Researcher: The target is the dinitrogenase iron-molybdenum cofactor biosynthesis protein from Sulfuricurvum.

Target sequence: MHQRIVFPTNEHHGLLSKRDAHFGRANFYTVVKIGADGTIEDVAVVKNEGHKESGCGGAVENICALGADALIVSGIGGSPLKGFAQKGLSVYYDNTSFNVQQSLLAFLDKQLPKMQPEMSCSHH

Starting nanobody, numbered sequentially: QVQLVESGGGLVQVGGSLRLSCVVSGSVFDWLYIGWYRQAPGKRREMVADINIYGSKKYAGSVKGRFTISRDNAKKTSYLQMNNVKPEDTGVYYCRLVYDRIYWGQGTQVTVSS

Modelled complex:
Amino acid sequence: MHQRIVFPTNEHHGLLSKRDAHFGRANFYTVVKIGADGTIEDVAVVKNEGHKESGCGGAVENICALGADALIVSGIGGSPLKGFAQKGLSVYYDNTSFNVQQSLLAFLDKQLPKMQPEMSCSHH
Amino acid sequence: QVQLVESGGGLVQVGGSLRLSCVVSGSVFDWLYIGWYRQAPGKRREMVADINIYGSKKYAGSVKGRFTISRDNAKKTSYLQMNNVKPEDTGVYYCRLVYDRIYWGQGTQVTVSS
């Protein structure tokens, strides 16, 4: 099973890029493609061109347009999390990894918890 | 800049052995994976062996038990030990590094003759 995993980043240095805590305002999205055998097949960096105009609502659409299966965040509000869930994109939490490489290894080792939107309309 | 230089390719008889080396140059530290891929004429490039930063190894089914990958982080080198080679092992062998992004070497030819 192929997976495309998105990391919001401050830099365009691939796996070495520092992760950005603000997924919607990140300058870049670093996209890692994982093959069915767990092999890293590609590392791409996409510039976040919508962050100045759309705010966080547009960020959900922009990230989903990358064809991602998973997004790794250090934090996310309830409204965007629900938006990703409605689009079928899984969101995982990582507040300790410095760069994409560390976060990716933690994700592949299944060490990152999957975030679930609340079942009620309460705030996150 | 990051460069990968393969060596050790050449002519080897069926059933023989050959050792390939890949030296990584440049400012590269704690690379995530290094591995070997091969391409026969008219075929797609295929994974042969891969080893991650923790030493975990993967092999193509066609080489399992005959080939061994290793890495020496101090020398920035990966080795592919090819034993009991078969005609189907003929091809260009490429070193692949996963660091900040994916890097490829220029390749070294291995030709298995009877």
């Amino acid at each position: 099973m192929h997976q495309r995993i998105v990391f919001p980043t401050n830099e365009h240095h691939g796996l070495l890029s520092k992760r950005d805590a603000h997924f919607g305002r990140a300058n870049f999205y670093t996209v890692v493609k994982i093959g069915a055998d767990g092999t890293i097949e590609d590392v791409a960096v996409v510039k976040n061109e919508g962050h100045k105009e759309s705010g966080c609502g547009g960020a959900v659409e922009n990230i989903c347009a990358l064809g991602a299966d998973a997004l790794i965040v250090s934090g996310i509000g309830g409204s965007p999390l629900k938006g990703f869930a409605q689009k079928g994109l899984s969101v995982y939490y990582d507040n300790t990894s410095f760069n994409v490489q560390q976060s990716l290894l933690a994700f592949l080792d299944k060490q990152l918890p999957k975030m679930q939107p609340e079942m009620s309309c309460s705030h996150h | 800049q990051v460069q990968l230089v393969e060596s050790g390719g050449g002519l080897v008889q069926v059933g023989g052995s050959l050792r390939l080396s890949c030296v990584v140059s440049g400012s590269v530290f704690d690379w995530l994976y290094i591995g070997w891929y091969r391409q026969a004429p008219g075929k797609r490039r295929e994974m042969v062996a891969d080893i991650n930063i923790y030493g975990s190894k993967k092999y193509a089914g066609s080489v399992k038990g005959r080939f061994t990958i290793s890495r020496d982080n101090a020398k920035k080198t990966s080795y592919l030990q090819m034993n009991n080679v078969k005609p189907e092992d003929t091809g260009v062998y490429y070193c692949r590094l996963v660091y900040d992004r994916i890097y490829w070497g220029q390749g070294t030819q291995v030709t298995v003759s009877s």

Modeller: Every structure and binding outcome discussed here is computed rather than measured.

Researcher: The binder's Asp100, in CDR3, rests against target Leu16 and shares a main-chain hydrogen bond with target Leu15. What does Asp100Ala do?

Modeller: It is predicted to impair binding, so the starting design remains the parent. The mutant has no reliable placement on the target. Alanine could make the same main-chain bond, so the loss may reflect reduced packing or a change in loop shape.

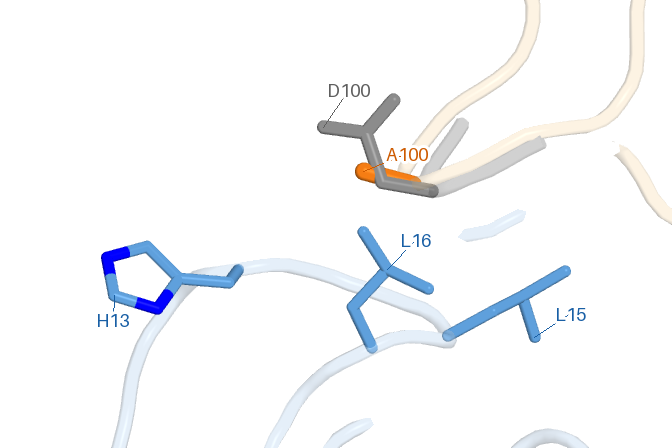
Asp100Ala is shown with the old side chain in gray, the new one in orange, and target His13, Leu15 and Leu16 in blue. Throughout, dashed lines are the polar contacts of just the one model drawn; some don't hold up in repeat predictions, and the text doesn't count them.

Researcher: In CDR1, Tyr33 lies against target Ile40. How does Tyr33Arg fare?

Modeller: It scores far below the parent and is dropped. No dependable binding arrangement emerges. An aromatic ring gives isoleucine a broad nonpolar face to lean on, which a flexible, charged arginine probably cannot supply.

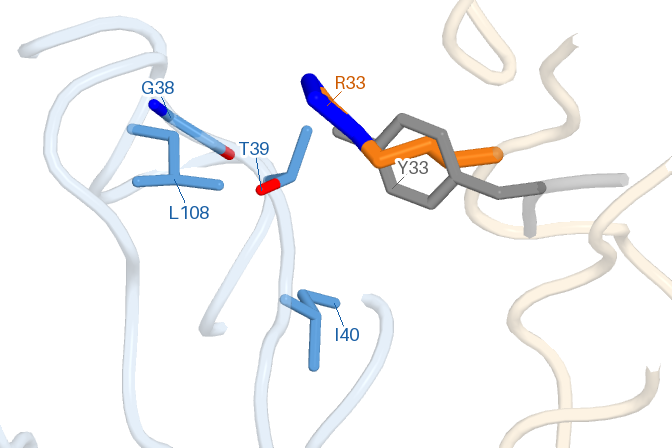
Tyr33Arg is shown with target Gly38, Thr39, Ile40 and Leu108.

Researcher: What about Tyr54Glu in CDR2, where the tyrosine touches Leu105 on a target helix?

Modeller: Predicted binding is reduced, and the parent stays. The mutant's position on the target is uncertain, but a short acidic side chain is plausibly a poor cover for that leucine.

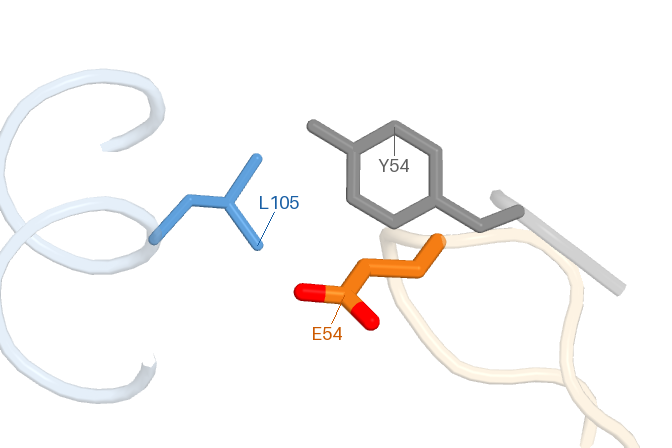
Tyr54Glu appears beside target Leu105.

Researcher: Asp30 in CDR1 hydrogen-bonds through its backbone to target Gln101. Does Asp30Asn matter?

Modeller: Predicted binding is essentially unchanged, so the replacement is not kept. Asparagine makes the same bond, as one might expect when the main chain provides the contact.

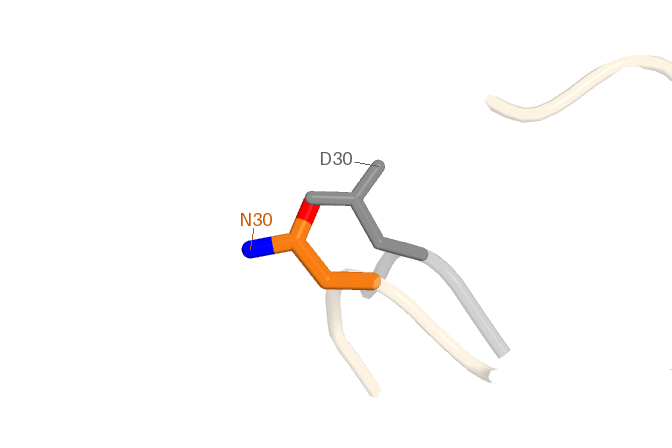
Asp30Asn is shown with no target residue close enough to draw.

Researcher: What happens with Tyr33Lys, replacing the ring that meets target Ile40?

Modeller: The calculation disfavors it, and tyrosine stays. This mutant cannot be placed with confidence. Like arginine, lysine exchanges the ring for a flexible chain with a charged tip, which suggests that this nonpolar patch accommodates such residues poorly.

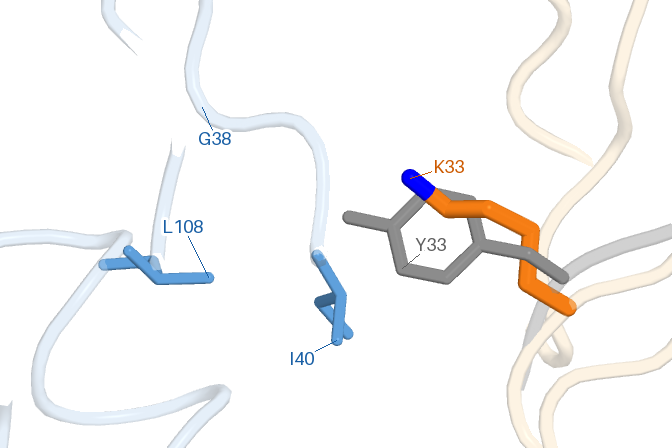
Tyr33Lys is drawn with target Gly38, Ile40 and Leu108.

Researcher: And Asp30His, at the position whose backbone bonds to target Gln101?

Modeller: It scores about level with the parent and is not carried forward. The backbone bond persists. With aspartate, asparagine and histidine behaving alike, the side chain seems to matter little in this setting.

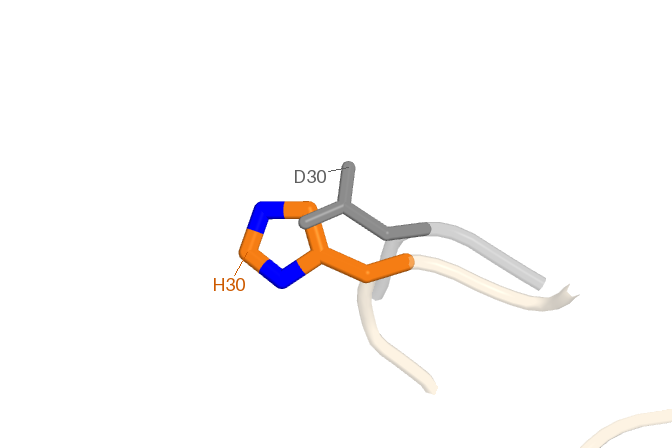
Asp30His is shown without target residues, since none lies near enough.

Researcher: Ile102 in CDR3 sits against Glu41 and Asp42 on a target strand. What comes of Ile102Val?

Modeller: It is predicted to improve binding and becomes the parent. Valine contacts target Ile40 and Asp42, while the bond from binder Asp30 to target Gln101 disappears. Valine keeps the branched shape with one carbon fewer, which may let it settle closer to the nonpolar isoleucine.

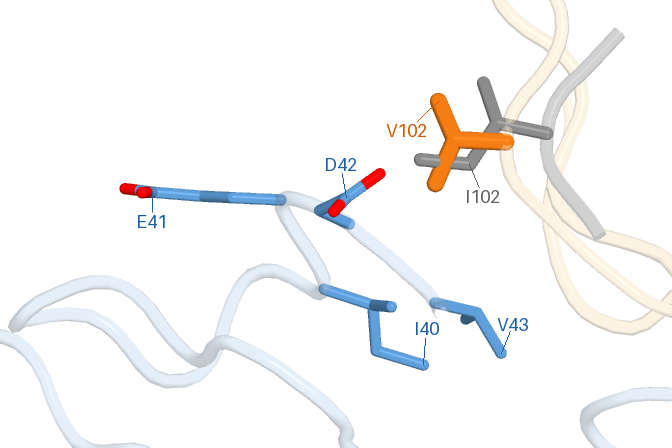
Ile102Val is shown against target Ile40, Glu41, Asp42 and Val43.

Researcher: Also in CDR3, Arg96 hydrogen-bonds to the backbone of target Ile40, and Tyr99 leans on target Leu16. How does Arg96Pro+Tyr99Trp compare?

Modeller: Predicted binding is sharply reduced, and neither replacement is kept. No trustworthy complex emerges. Proline cannot donate a hydrogen bond and restricts the backbone, while tryptophan needs more room than tyrosine. Either or both could be responsible.

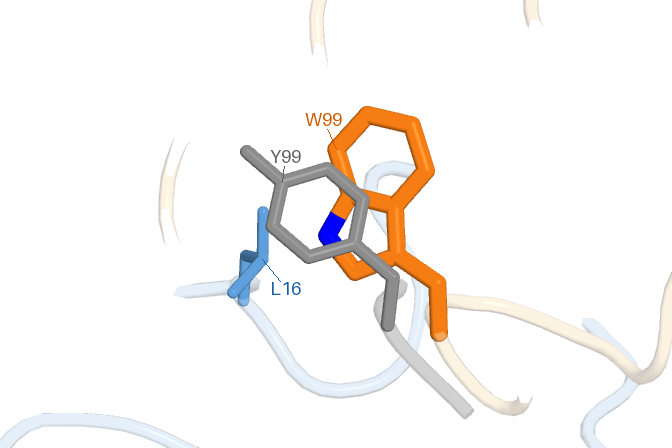
Tyr99Trp is shown near target Leu16, with the mutant laid onto the parent's pose.

Researcher: In CDR1, Leu32 touches target Gln101 and Leu105, and its neighbor Tyr33 meets target Ile40. What does Leu32Ser+Tyr33Trp give?

Modeller: The pair is strongly disfavored by the calculation, so the parent stands. The binder has no well-defined placement. Serine removes nonpolar surface facing the helix, and tryptophan may crowd its site, but their effects cannot be separated here.

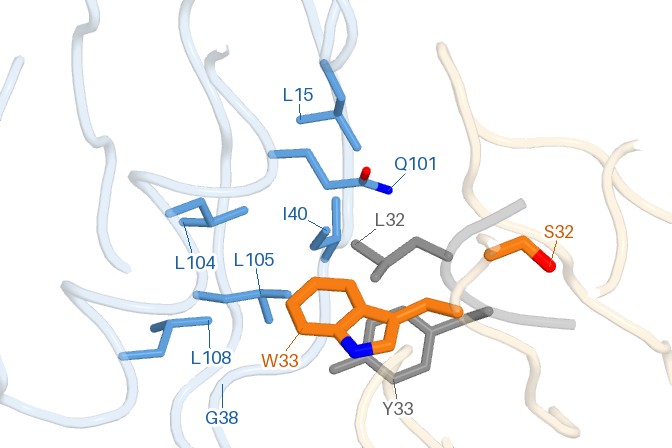
Leu32Ser+Tyr33Trp is drawn with target Leu15, Gly38, Ile40, Gln101, Leu104, Leu105 and Leu108.

Researcher: In the Val102 parent, binder Asp30 has no consistent contact with the target. What does Asp30Asn do in this setting?

Modeller: It leaves predicted binding about the same, and aspartate stays. The asparagine only grazes target Gln101, apparently too lightly to make a difference.

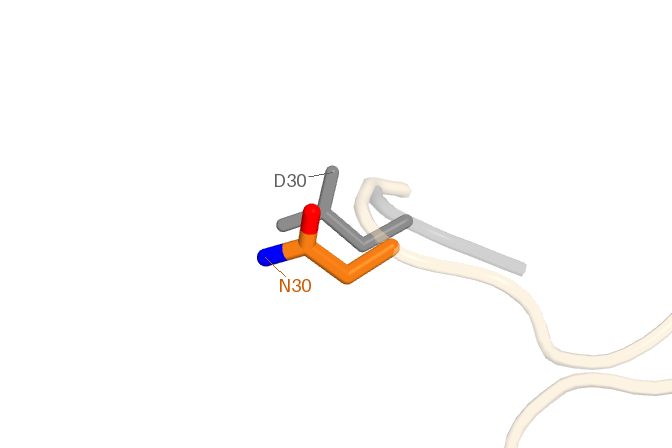
Asp30Asn is pictured with no target residue within drawing distance.

Researcher: How about Arg96Gln, replacing the arginine that bonds to the backbone of target Ile40?

Modeller: The mutant scores roughly the same as the parent and is not adopted. Glutamine preserves that bond, suggesting that the position needs no positive charge. Elsewhere, binder Tyr54 picks up contact with target Leu105, and binder Lys58 bonds to the backbone of target Gly38, without a net predicted benefit.

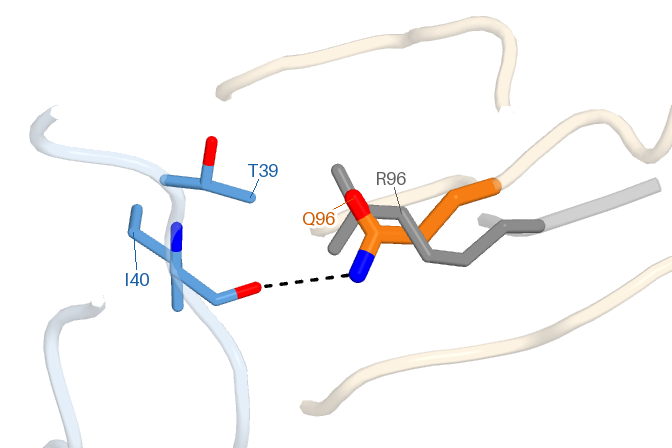
Arg96Gln appears with target Thr39 and Ile40.

Researcher: Take Asp30Asn+Arg96His, where the aspartate lacks a steady contact and the arginine bonds to target Ile40. What is the outcome?

Modeller: This pair is favored by the calculation, and both replacements join Val102 in the parent. Binder His96 keeps the bond to the target Ile40 backbone, and the backbone of binder Asn30 bonds to target Gln101. The binder's framework Tyr37 now touches and hydrogen-bonds to target Thr39, and its Tyr54 gains contact with target Leu105.

The more compact histidine may let the surfaces fit together better. Asp30Asn alone makes little difference, but Arg96His is not seen alone, so the gain could come from histidine or from the combination.

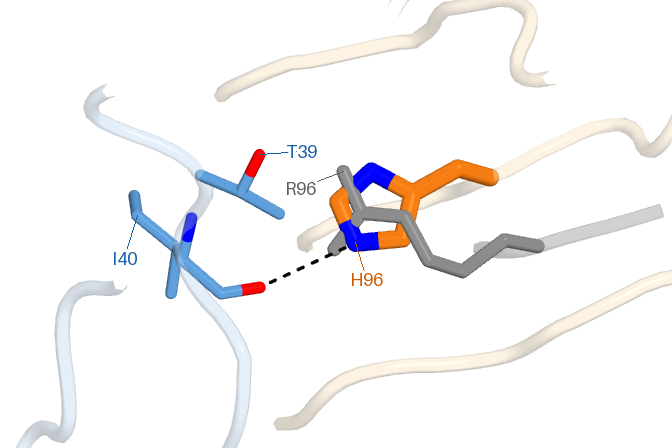
Arg96His is shown beside target Thr39 and Ile40.

Researcher: Binder Tyr33 now contacts both Ile40 and Leu105 of the target. How does Tyr33Arg fare on this parent?

Modeller: It is predicted to impair binding severely and is discarded. Again, no reliable arrangement is found. The ring spans two nonpolar side chains, and putting a charge between them is probably costly.

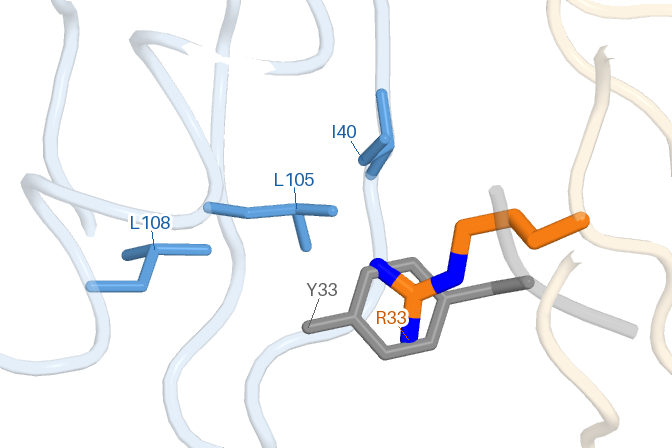
Tyr33Arg is drawn among target Ile40, Leu105 and Leu108.

Researcher: Val98 in CDR3 also rests on target Ile40. What about Val98Ser?

Modeller: That mutant scores far below the parent, so valine stays. Its binding position is unresolved. Serine is smaller and polar, so it likely leaves the isoleucine poorly covered and puts a hydroxyl in nonpolar surroundings.

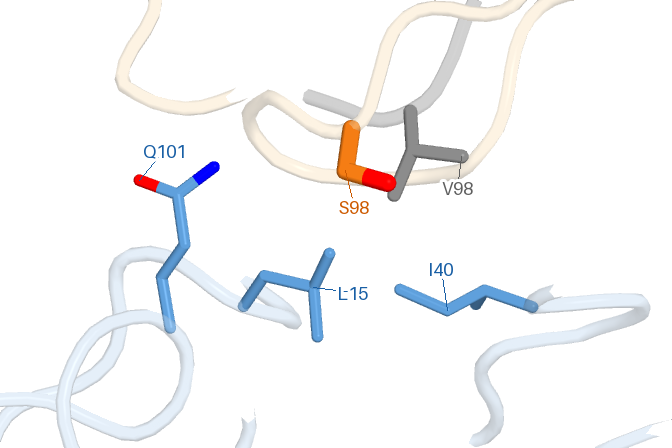
Val98Ser is shown with target Leu15, Ile40 and Gln101.

Researcher: Binder Tyr54 lies against target Leu105. What does Tyr54Arg do?

Modeller: Predicted binding is improved, and this mutant becomes the parent. Arginine keeps the leucine contact and adds a salt bridge to target Asp109. Its long carbon chain probably stands in for the ring while its charged tip reaches the acid. That same acid could explain why glutamate is disfavored here, since the two would repel.

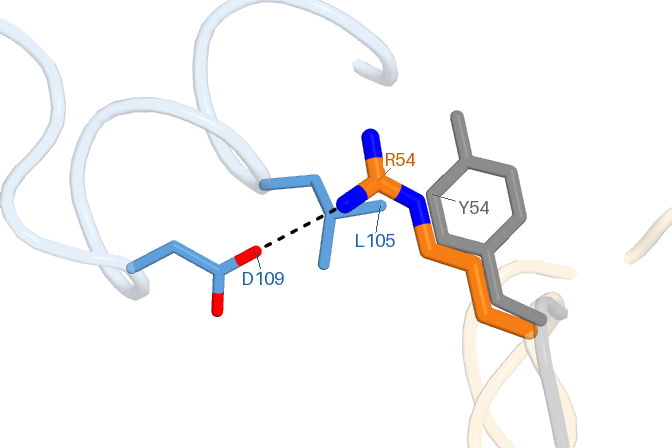
Tyr54Arg appears with target Leu105 and Asp109.

Researcher: Binder Leu32 nestles against target Gln101, Leu104 and Leu105, while Ile53 in CDR2 only brushes target Gln101 and Leu105. What comes of Leu32Phe+Ile53Phe?

Modeller: The calculation strongly disfavors it, and the parent is retained. Binder Phe32 touches target Leu15, Gln101 and Leu105 but not Leu104, and binder Phe53 meets target Leu105. Meanwhile, binder Asn30 loses its bond to target Gln101, and binder Arg54 comes away from target Leu105. The added bulk may displace neighboring residues from the helix, though neither replacement can be blamed individually.

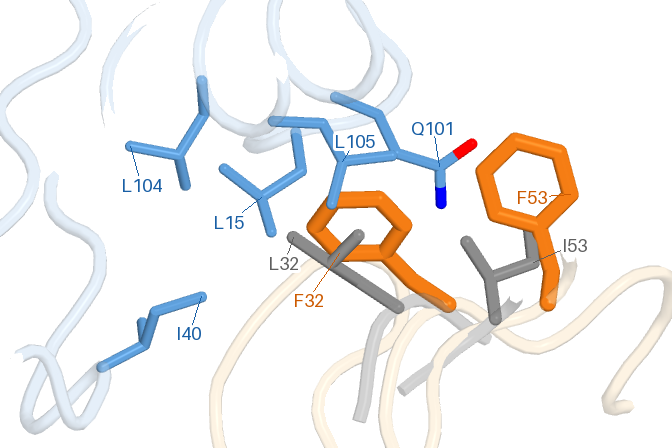
Leu32Phe+Ile53Phe is drawn with target Leu15, Ile40, Gln101, Leu104 and Leu105.

Researcher: Which design comes out best overall?

Modeller: The one carrying Asp30Asn+Tyr54Arg+Arg96His+Ile102Val. It scores far above the starting nanobody, and its interface is predicted with moderate confidence.

Its sequence is: QVQLVESGGGLVQVGGSLRLSCVVSGSVFNWLYIGWYRQAPGKRREMVADINIRGSKKYAGSVKGRFTISRDNAKKTSYLQMNNVKPEDTGVYYCHLVYDRVYWGQGTQVTVSS

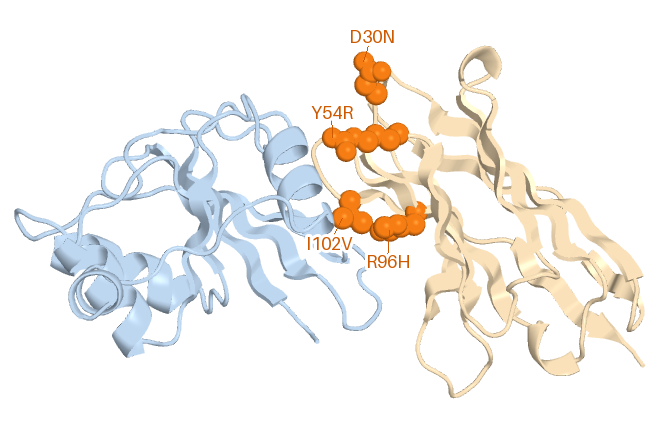
The whole final complex is shown with the target in pale blue, the binder in pale orange, and the side chains that differ from the start as orange spheres.

Researcher: What does this target want from a binder?

Modeller: The predictions favor closely fitted nonpolar cover for target Ile40 and for the helix face bearing Leu104 and Leu105. On the binder, that means the ring of Tyr33 and the small branched side chains of Val98 and Val102 around the isoleucine, with Leu32 against the helix. At binder position 54, they favor a long, positively charged side chain that can both lie on target Leu105 and reach target Asp109.

Binder position 96 appears to suit a hydrogen-bonding partner for the target Ile40 backbone. Arginine, glutamine and histidine all serve, with histidine favored when paired with Asn30. Position 30 bonds through its backbone and tolerates the polar side chains tried. Binder Tyr37 engages target Thr39, while binder Tyr99 and Asp100 hold the target loop containing Leu15 and Leu16.

In the binder, the predictions argue against positive charge at 33, glutamate at 54, serine at 98 and alanine at 100. They also disfavor Arg96Pro+Tyr99Trp, Leu32Ser+Tyr33Trp and Leu32Phe+Ile53Phe, although those warnings apply to the pairs and leave the individual replacements unresolved.